A tryptophan on one of the helices of the bacteriophage Gp15 protein, from Eubacteriales, is the most distinctive residue of this binding site. The site also takes in other hydrophobic side chains, a loop bearing aspartates, and a helical stretch near the end of the chain.

Target sequence: MKSRESEDPCYDLIDDFDLIVSSFQTQYGIRLSREMPGMKWDEFKDLLHGLNEKTPLGRVVAIRSETDREILKTFGKREHKIRREWRAKQVKTVTAKQQEQALKAIQNAFKEMAGGGD

The starting design is a helical minibinder of 87 residues: SNEMRAAVKFLLSNGLITDEEAITLIVIIKRAEENPEEFGGLDFESLEEVDAFLAKTSLSPQEKRLLRAALAVKIEFLRARERARRQ

The predicted pose of the binder on its target:
């Protein structure tokens, strides 16, 4: 959805949410689970994009995105596992039939939301 | 649970919720995991059961609509898996 020319941020907002929480604590001292209800969305986005490479998320993104051969030679088992799991996520697909069936269920749920949308 | 997070990713990837709504939903799911006495396990088999449960919660109308959508996806994924197993 937020795709651009250098479009792979090398993290997933949902799958990596625990790393995001930890990183907000580490870099900003913010307990995100407590403060999220009152945090404005633009502020959340600015803080997220401001995370540095020393945070839990930042370190994982650096590992996932590394392309320098000399740096890659220094990677051990942990770093290679992180990269393999990330690449595996990028190739996962749902069958067209499962997606169609799930969309029908969602459309029905949204119809009831609109019908009950006080 | 992994099924609920998968449901949120499905809604987000299909443009049915925004990034902001996805984060709202993940926060609700984490609260449910931390408060099983209020939320139980979110293990419903029908939207009728979901609606009965949501009526008992103090969630806002928007939070109820988001959680209901995610639960609908989860229920349908489980039903689709069961149908595939029978073939």
């Amino acid at each position: 959805m937020k795709s651009r020319e250098s479009e792979d941020p090398c993290y997933d907002l949902i799958d990596d949410f625990d790393l995001i929480v930890s990183s907000f604590q580490t870099q900003y001292g913010i307990r995100l689970s407590r403060e999220m209800p009152g945090m404005k969305w633009d502020e959340f986005k600015d803080l997220l994009h401001g995370l540095n490479e020393k945070t839990p998320l930042g370190r994982v993104v650096a590992i996932r995105s590394e392309t320098d051969r000399e740096i890659l030679k220094t990677f051990g088992k942990r770093e290679h596992k992180i990269r393999r799991e990330w690449r595996a996520k990028q190739v996962k697909t749902v069958t067209a039939k499962q997606q169609e069936q799930a969309l029908k269920a969602i459309q029905n749920a949204f119809k009831e939301m609109a019908g009950g949308g006080d | 649970s992994n099924e609920m997070r998968a449901a949120v990713k499905f809604l987000l990837s299909n443009g049915l919720i925004t990034d902001e709504e996805a984060i709202t939903l993940i926060v609700i799911i984490k609260r449910a995991e931390e408060n099983p006495e209020e939320f139980g396990g979110l293990d419903f088999e029908s939207l009728e059961e979901v609606d009965a449960f949501l009526a008992k919660t103090s969630l806002s109308p928007q939070e109820k609509r988001l959680l209901r959508a995610a639960l609908a996806v989860k229920i349908e994924f489980l039903r689709a898996r069961e149908r595939a197993r029978r073939q």

Every structure here, like every gain, loss or tie, is a computational estimate and not a measurement. Each mutant applies a few swaps to the best design so far.

## Mutant 1

Is predicted binding up, down or flat after E20Y/I23F?

Result: Down. On binder helix 2, E20 lies against the target's W41, while I23 nestles among the target's L13, F17, M36 and W41. Aromatic rings may crowd this hydrophobic patch, but the mutant has no reliable pose to confirm it.

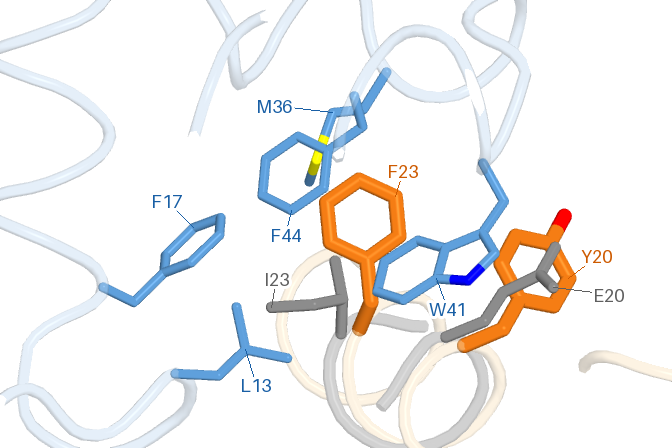
I23F and E20Y near target L13, F17, M36, W41 and F44, with old side chains gray, new ones orange and target residues blue. Dashes in these pictures mark polar contacts in a single prediction; a bond that most other predictions lack is treated as absent in the text.

## Mutant 2

Where is D19F/I23W/A80K predicted to land relative to the best design so far?

Result: Below it. The binder's D19 originally touches target L13 and W41, while A80 on helix 4 has no lasting contact. The new arrangement is uncertain, though a second loss with a ring at position 23 hints at limited room there.

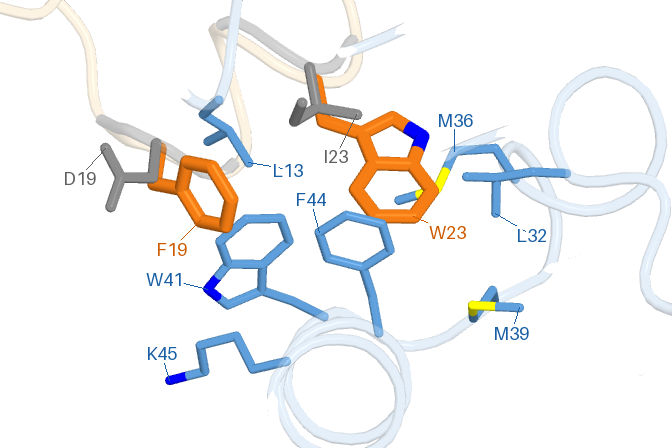
I23W and D19F laid onto the earlier pose, near target L13, M36, W41 and F44.

## Mutant 3

Does K30W/R65W lose predicted affinity for the target?

Result: No, it is roughly preserved, and the starting design stays. On helix 2, tryptophan gives up K30's salt bridge to target D18 and its contact with F17, and rests against D18 and V21. New packing may offset the lost charge pair. Neither residue at binder position 65 steadily engages the target.

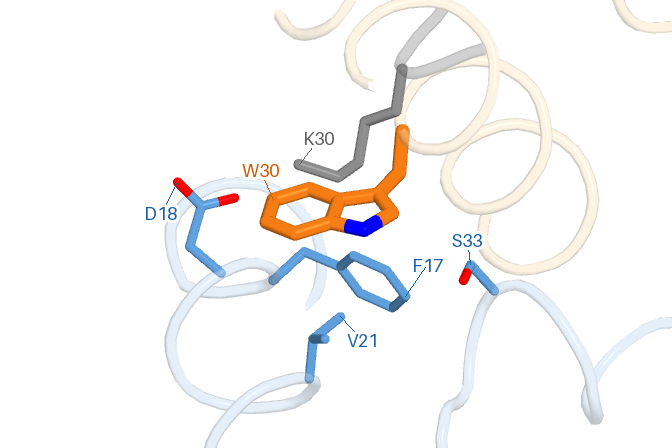
K30W beside target F17, D18, V21 and S33.

## Mutant 4

Is R5F/R68Y expected to gain or lose affinity?

Result: Neither; computed affinity is about the same, and the swaps are set aside. On helix 1, F5 leans on target I14 as arginine did. On helix 4, Y68 newly reaches target A109 and M113, but the binder's K9 loses its salt bridge to D12, perhaps cancelling the benefit.

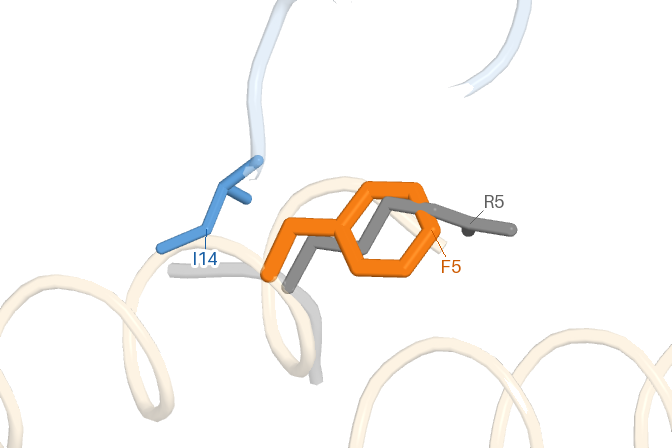
R5F beside target I14.

## Mutant 5

Up, down or flat: what is the prediction for binding after N14R/R65K?

Result: Flat, so neither swap is kept. The binder's N14 on helix 1 hydrogen-bonds to target Q99 and touches L103, whereas arginine only grazes Q99. K65 picks up contact with target M113, which may compensate.

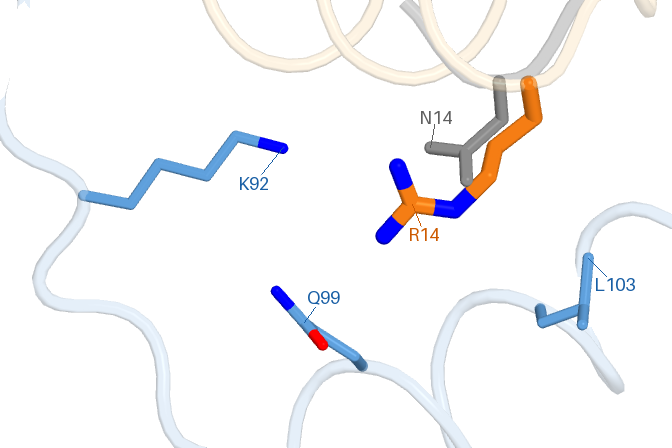
N14R with target K92, Q99 and L103.

## Mutant 6

Where does the modelling place D19N/E76A/F77Y against the best design so far?

Result: Below it. Binder position 19 loses its charge beside target L13 and W41. On helix 4, E76 is cut short where it met target A105, and F77 gains a hydroxyl near target A102. With no dependable pose, the contacts cannot say which change matters.

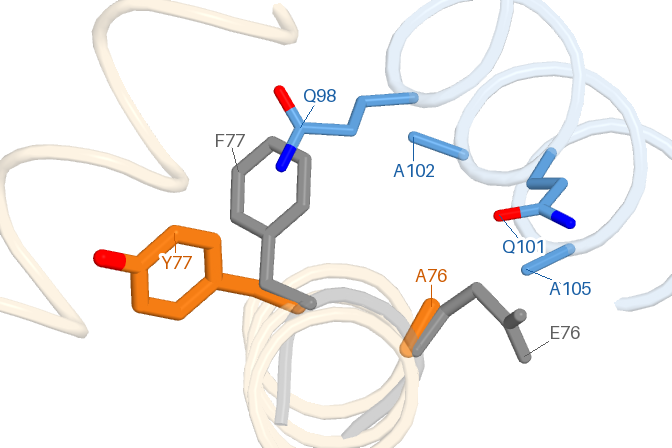
E76A and F77Y laid onto the earlier pose, with target Q98, Q101, A102 and A105.

## Mutant 7

Is K9L/L16I predicted to lose affinity?

Result: Yes, the computed loss is large. The binder's K9 on helix 1 forms salt bridges with D12 and D15 in the target's loop, which leucine cannot do. L16, in a binder loop, originally touches target F110. Losing the charge is the likelier cause, though the swaps are not separated and the mutant cannot be placed reliably.

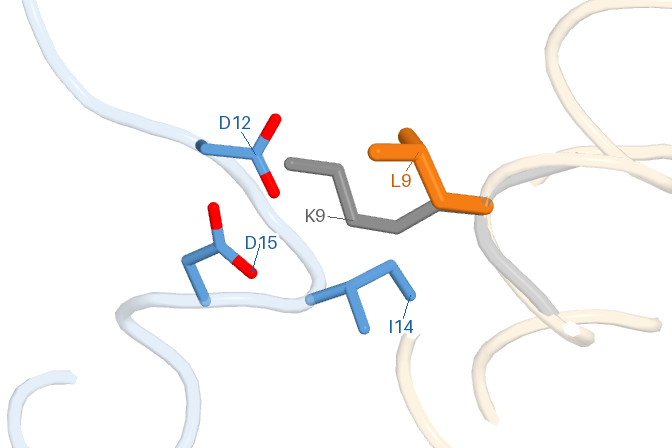
K9L laid onto the earlier pose, with target D12, I14 and D15.

## Mutant 8

Does K30R/A72I/A80E gain or lose affinity in the calculation?

Result: It gains predicted affinity, and all three swaps are carried forward. R30 retains lysine's salt bridge to target D18 and contact with F17, while also reaching V21 and hydrogen-bonding to S33.

On helix 4, two alanines without steady contacts give way to longer side chains: I72 meets target A105 and I106, and E80 meets K97 and Q98. The binder's F77 also gains target V94 and Q98. Adding contacts while keeping the charge pair plausibly helps, but no single swap can take the credit.

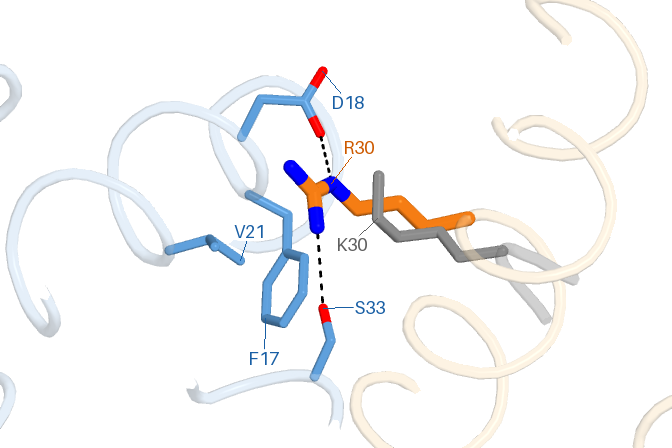
K30R beside target F17, D18, V21 and S33.

## Mutant 9

After R5Y/I26A, is modelled binding up, down or flat?

Result: Up, and both swaps are kept. In the preceding design, the binder's R5 lies on target I14, hydrogen-bonds to its backbone and pairs with D18. Y5 merely brushes I14 and F17. On helix 2, A26 keeps target F17 but lets go of I14.

These local losses, and a few elsewhere, do not explain a gain. However, the binder's A22 now meets target I14, and its R31 and E34 reach target S33, so helix 2 may settle differently with a smaller residue at 26.

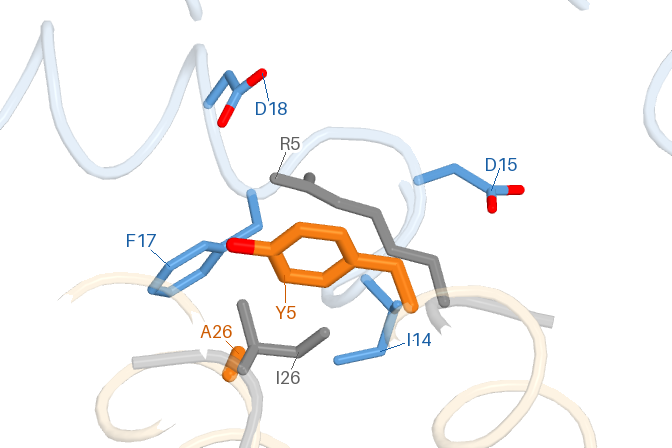
R5Y and I26A with target I14, D15, F17 and D18.

## Mutant 10

Where is K9T/I23Y expected to land relative to the best design so far?

Result: Far below it. T9 only skims the target's loop, without the salt bridges to D12 and D15. Y23 hydrogen-bonds to the backbone of target M39 and keeps W41 and F44, but abandons L13, F17 and M36. A hydrogen bond seems a poor return for charge pairing and hydrophobic fit.

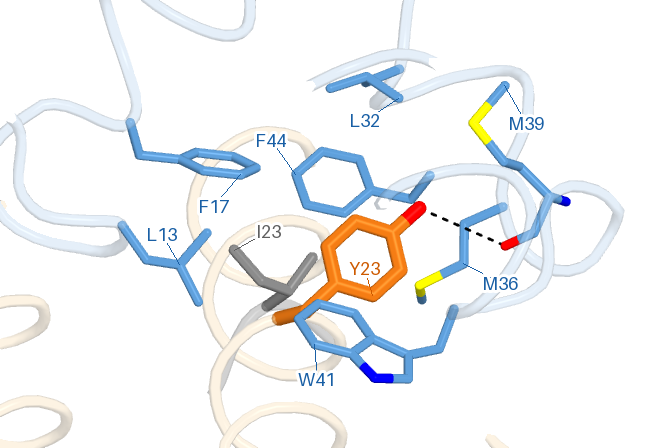
I23Y among target L13, F17, M36, M39, W41 and F44.

## Mutant 11

Does I23A/A26F lose computed affinity?

Result: Yes, a great deal. Alanine removes most of the binder side chain that fills the patch around target M36 and W41, while phenylalanine adds bulk beside target F17. A cavity, a clash or both could be responsible; the pose is too uncertain to tell.

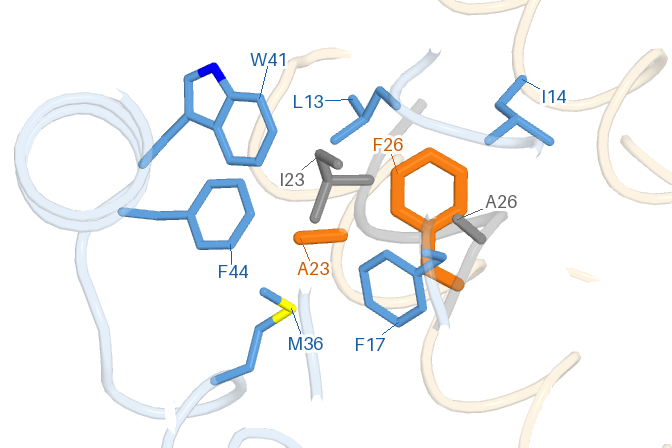
I23A and A26F with target L13, I14, F17, M36, W41 and F44.

## Mutant 12

Is N14Q/R83Q predicted to gain or lose affinity?

Result: It gains modelled affinity, and both swaps join the best design so far. Q14 preserves the hydrogen bond to target Q99 and, being one methylene longer, also packs against Q99 and L103. On helix 4, Q83 drops arginine's faint touch on target Q101. The binder's K9 also gains packing against D12 and D15. The longer amide is an appealing explanation, although it is not tested alone.

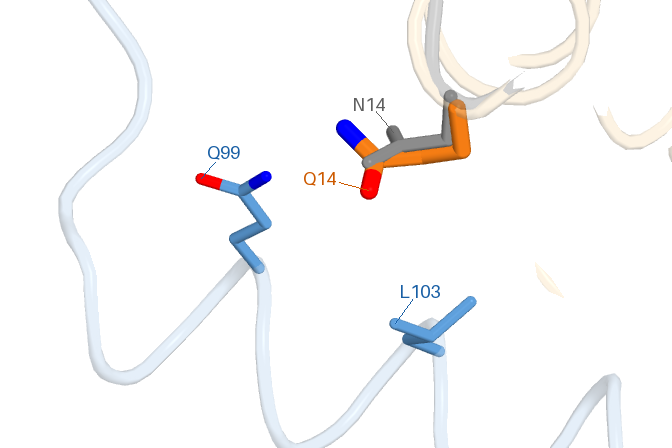
N14Q with target Q99 and L103.

## Mutant 13

Is computed binding up, down or flat with K9E/E20K/I23R?

Result: Down, by a wide margin. No trustworthy pose emerges, but the earlier one suggests two problems. E9 would face the like charges of target D12 and D15, and R23 would bring a charge into the hydrophobic patch. The third swap reverses the binder's charge beside target W41.

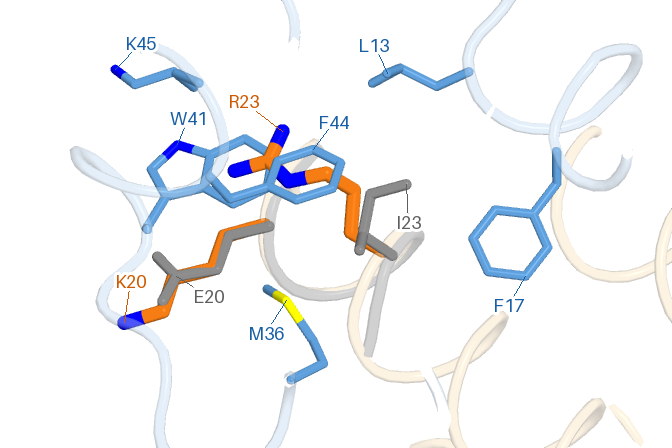
I23R and E20K laid onto the earlier pose, with target L13, F17, M36, W41, F44 and K45.

## Mutant 14

Where does the prediction put F10D/V27K relative to the best design so far?

Result: Far below it. On helix 1, F10 covers target Q99, A102 and L103, whereas aspartate holds none of them. On helix 2, V27 fits against target F17, S33 and M36, whereas lysine keeps only M36. Both swaps replace hydrophobic packing with charge, and either could account for the loss.

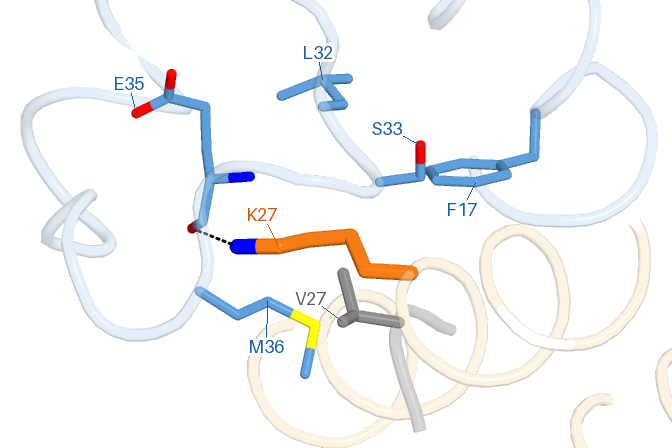
V27K with target F17, L32, S33, E35 and M36.

## Mutant 15

Is K9F/E34R/I72K expected to lose affinity?

Result: Yes, the predicted loss is large, and the pose is unresolved. F9 cannot pair with the target's aspartates. The binder's E34 had a salt bridge to the target's R31 and a hydrogen bond to S33, so arginine there risks repulsion. K72 would set a charge against nonpolar target A105 and I106.

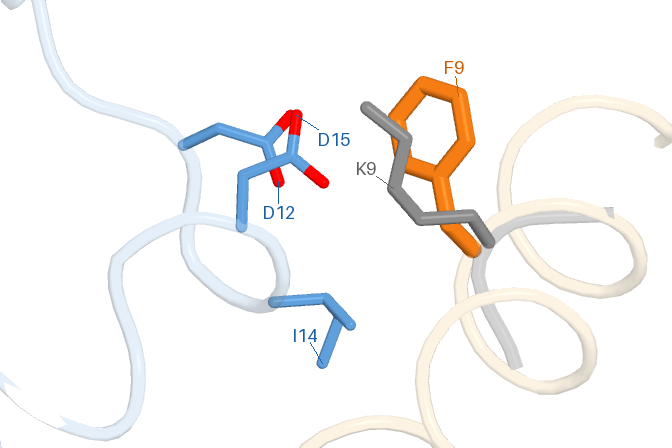
K9F laid onto the earlier pose, with target D12, I14 and D15.

## Mutant 16

Does E20K/R65K gain or lose modelled affinity?

Result: Neither; it is about level, and the swaps are not kept. K20 rests on target W41 as glutamate did, and K65 makes firmer contact with target M113. The tryptophan may want only the carbon stem at binder position 20, which points to K9E or I23R as the trouble in mutant 13.

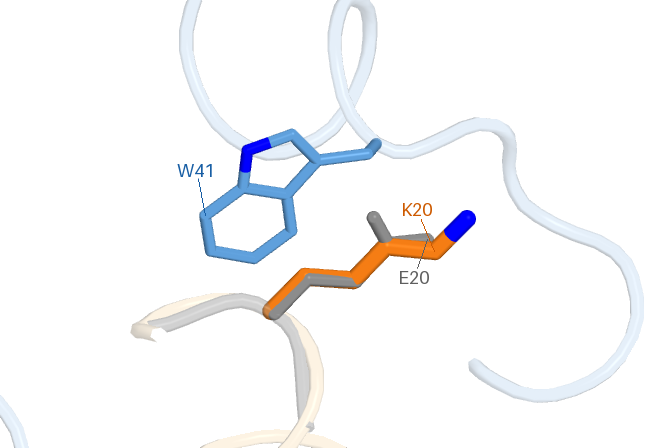
E20K beside target W41.

## Mutant 17

Up, down or flat: where does predicted binding go with R65H/I72V?

Result: Flat, so the best design so far stands. H65 meets target M113, and V72 keeps target A105 and I106 while adding A109. The binder's L47 and R68 also reach A109. Valine appears to serve about as well as isoleucine, and the extra contacts bring no clear benefit.

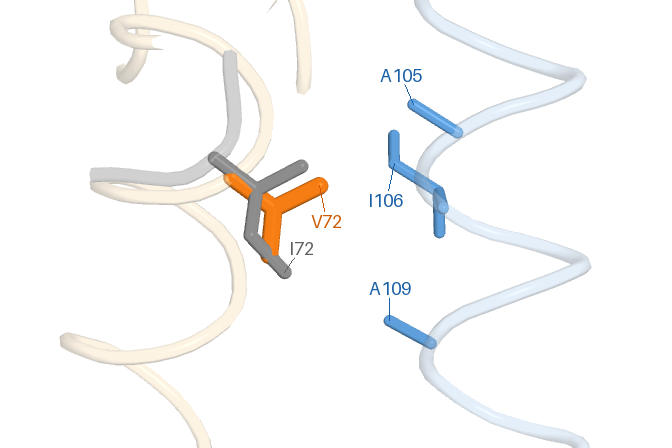
I72V with target A105, I106 and A109.

## Mutant 18

Where is L12P/Q14Y/E76Q computed to land against the best design so far?

Result: Far below it. P12 loses leucine's light touch on target I14, and the binder's Y5 slips off I14 too, perhaps because proline distorts helix 1. Y14 keeps target L103 but forfeits the hydrogen bond to Q99. Q76 touches target A102 as glutamate did, so suspicion falls on the helix 1 swaps.

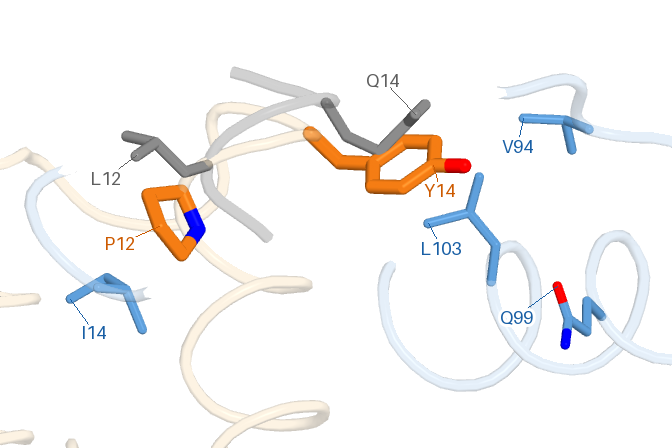
Q14Y and L12P with target I14, V94, Q99 and L103.

## Mutant 19

Does K9F/F10Y/V27S lose predicted affinity?

Result: Yes, heavily. F9 again removes the charge facing target D12 and D15. Y10 adds a hydroxyl where phenylalanine met target Q99, A102 and L103, and S27 offers less hydrophobic surface to target F17 and M36. No reliable pose is available to separate these effects.

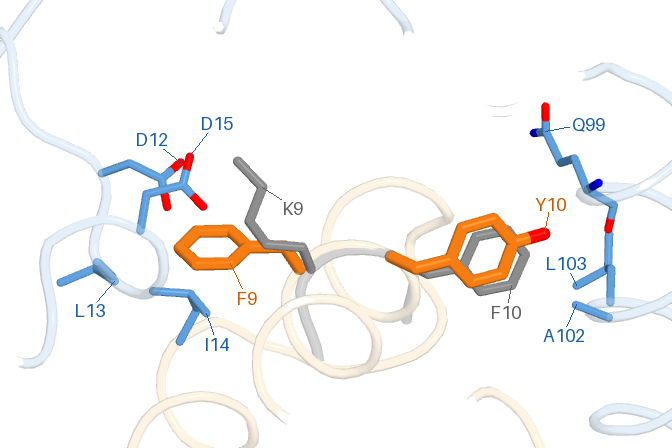
K9F and F10Y laid onto the earlier pose, with target D12, I14, D15, Q99, A102 and L103.

## What this target wants

The best design overall is mutant 12, which carries R5Y/N14Q/I26A/K30R/A72I/A80E/R83Q. It is predicted to bind far better than the start, with a confidently modelled interface.

Final sequence: SNEMYAAVKFLLSQGLITDEEAITLAVIIRRAEENPEEFGGLDFESLEEVDAFLAKTSLSPQEKRLLRAALIVKIEFLREREQARRQ

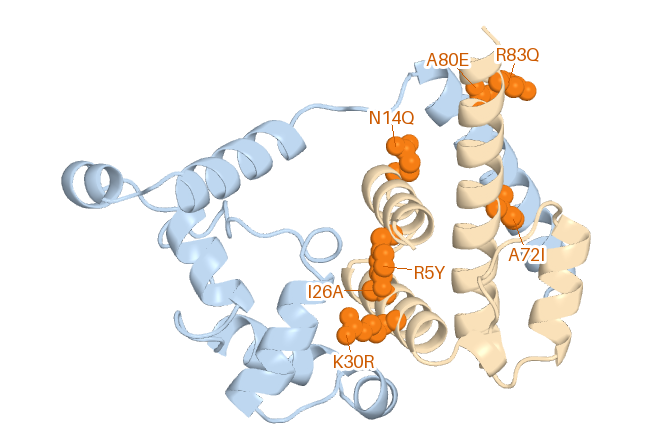
The whole final complex, with the target pale blue, the binder pale orange and side chains that differ from the start as orange spheres.

On binder helix 1, the predictions favor lysine at 9 to pair with target D12 and D15, phenylalanine at 10 against A102 and L103, and glutamine at 14 to hydrogen-bond with Q99. The binder's Y5 and V8 cover target I14.

On helix 2, they favor a medium-sized aliphatic side chain at 23, where isoleucine fits among target L13, F17, M36, W41 and F44, supported by a small residue at 26 and valine at 27. Further along, the binder's R30 pairs with target D18, and its E34 with target R31. On helix 4, they favor branched hydrophobic residues at 72 and 73 against target I106, while position 65 seems tolerant.

The predictions disfavor removing the positive charge at 9, making 23 aromatic, tiny or charged, putting charges at 10, 27 or 72, and placing proline in helix 1. Because every mutant combines swaps, these preferences are inferences, best supported at binder positions 9 and 23, where every replacement tried comes with a predicted loss.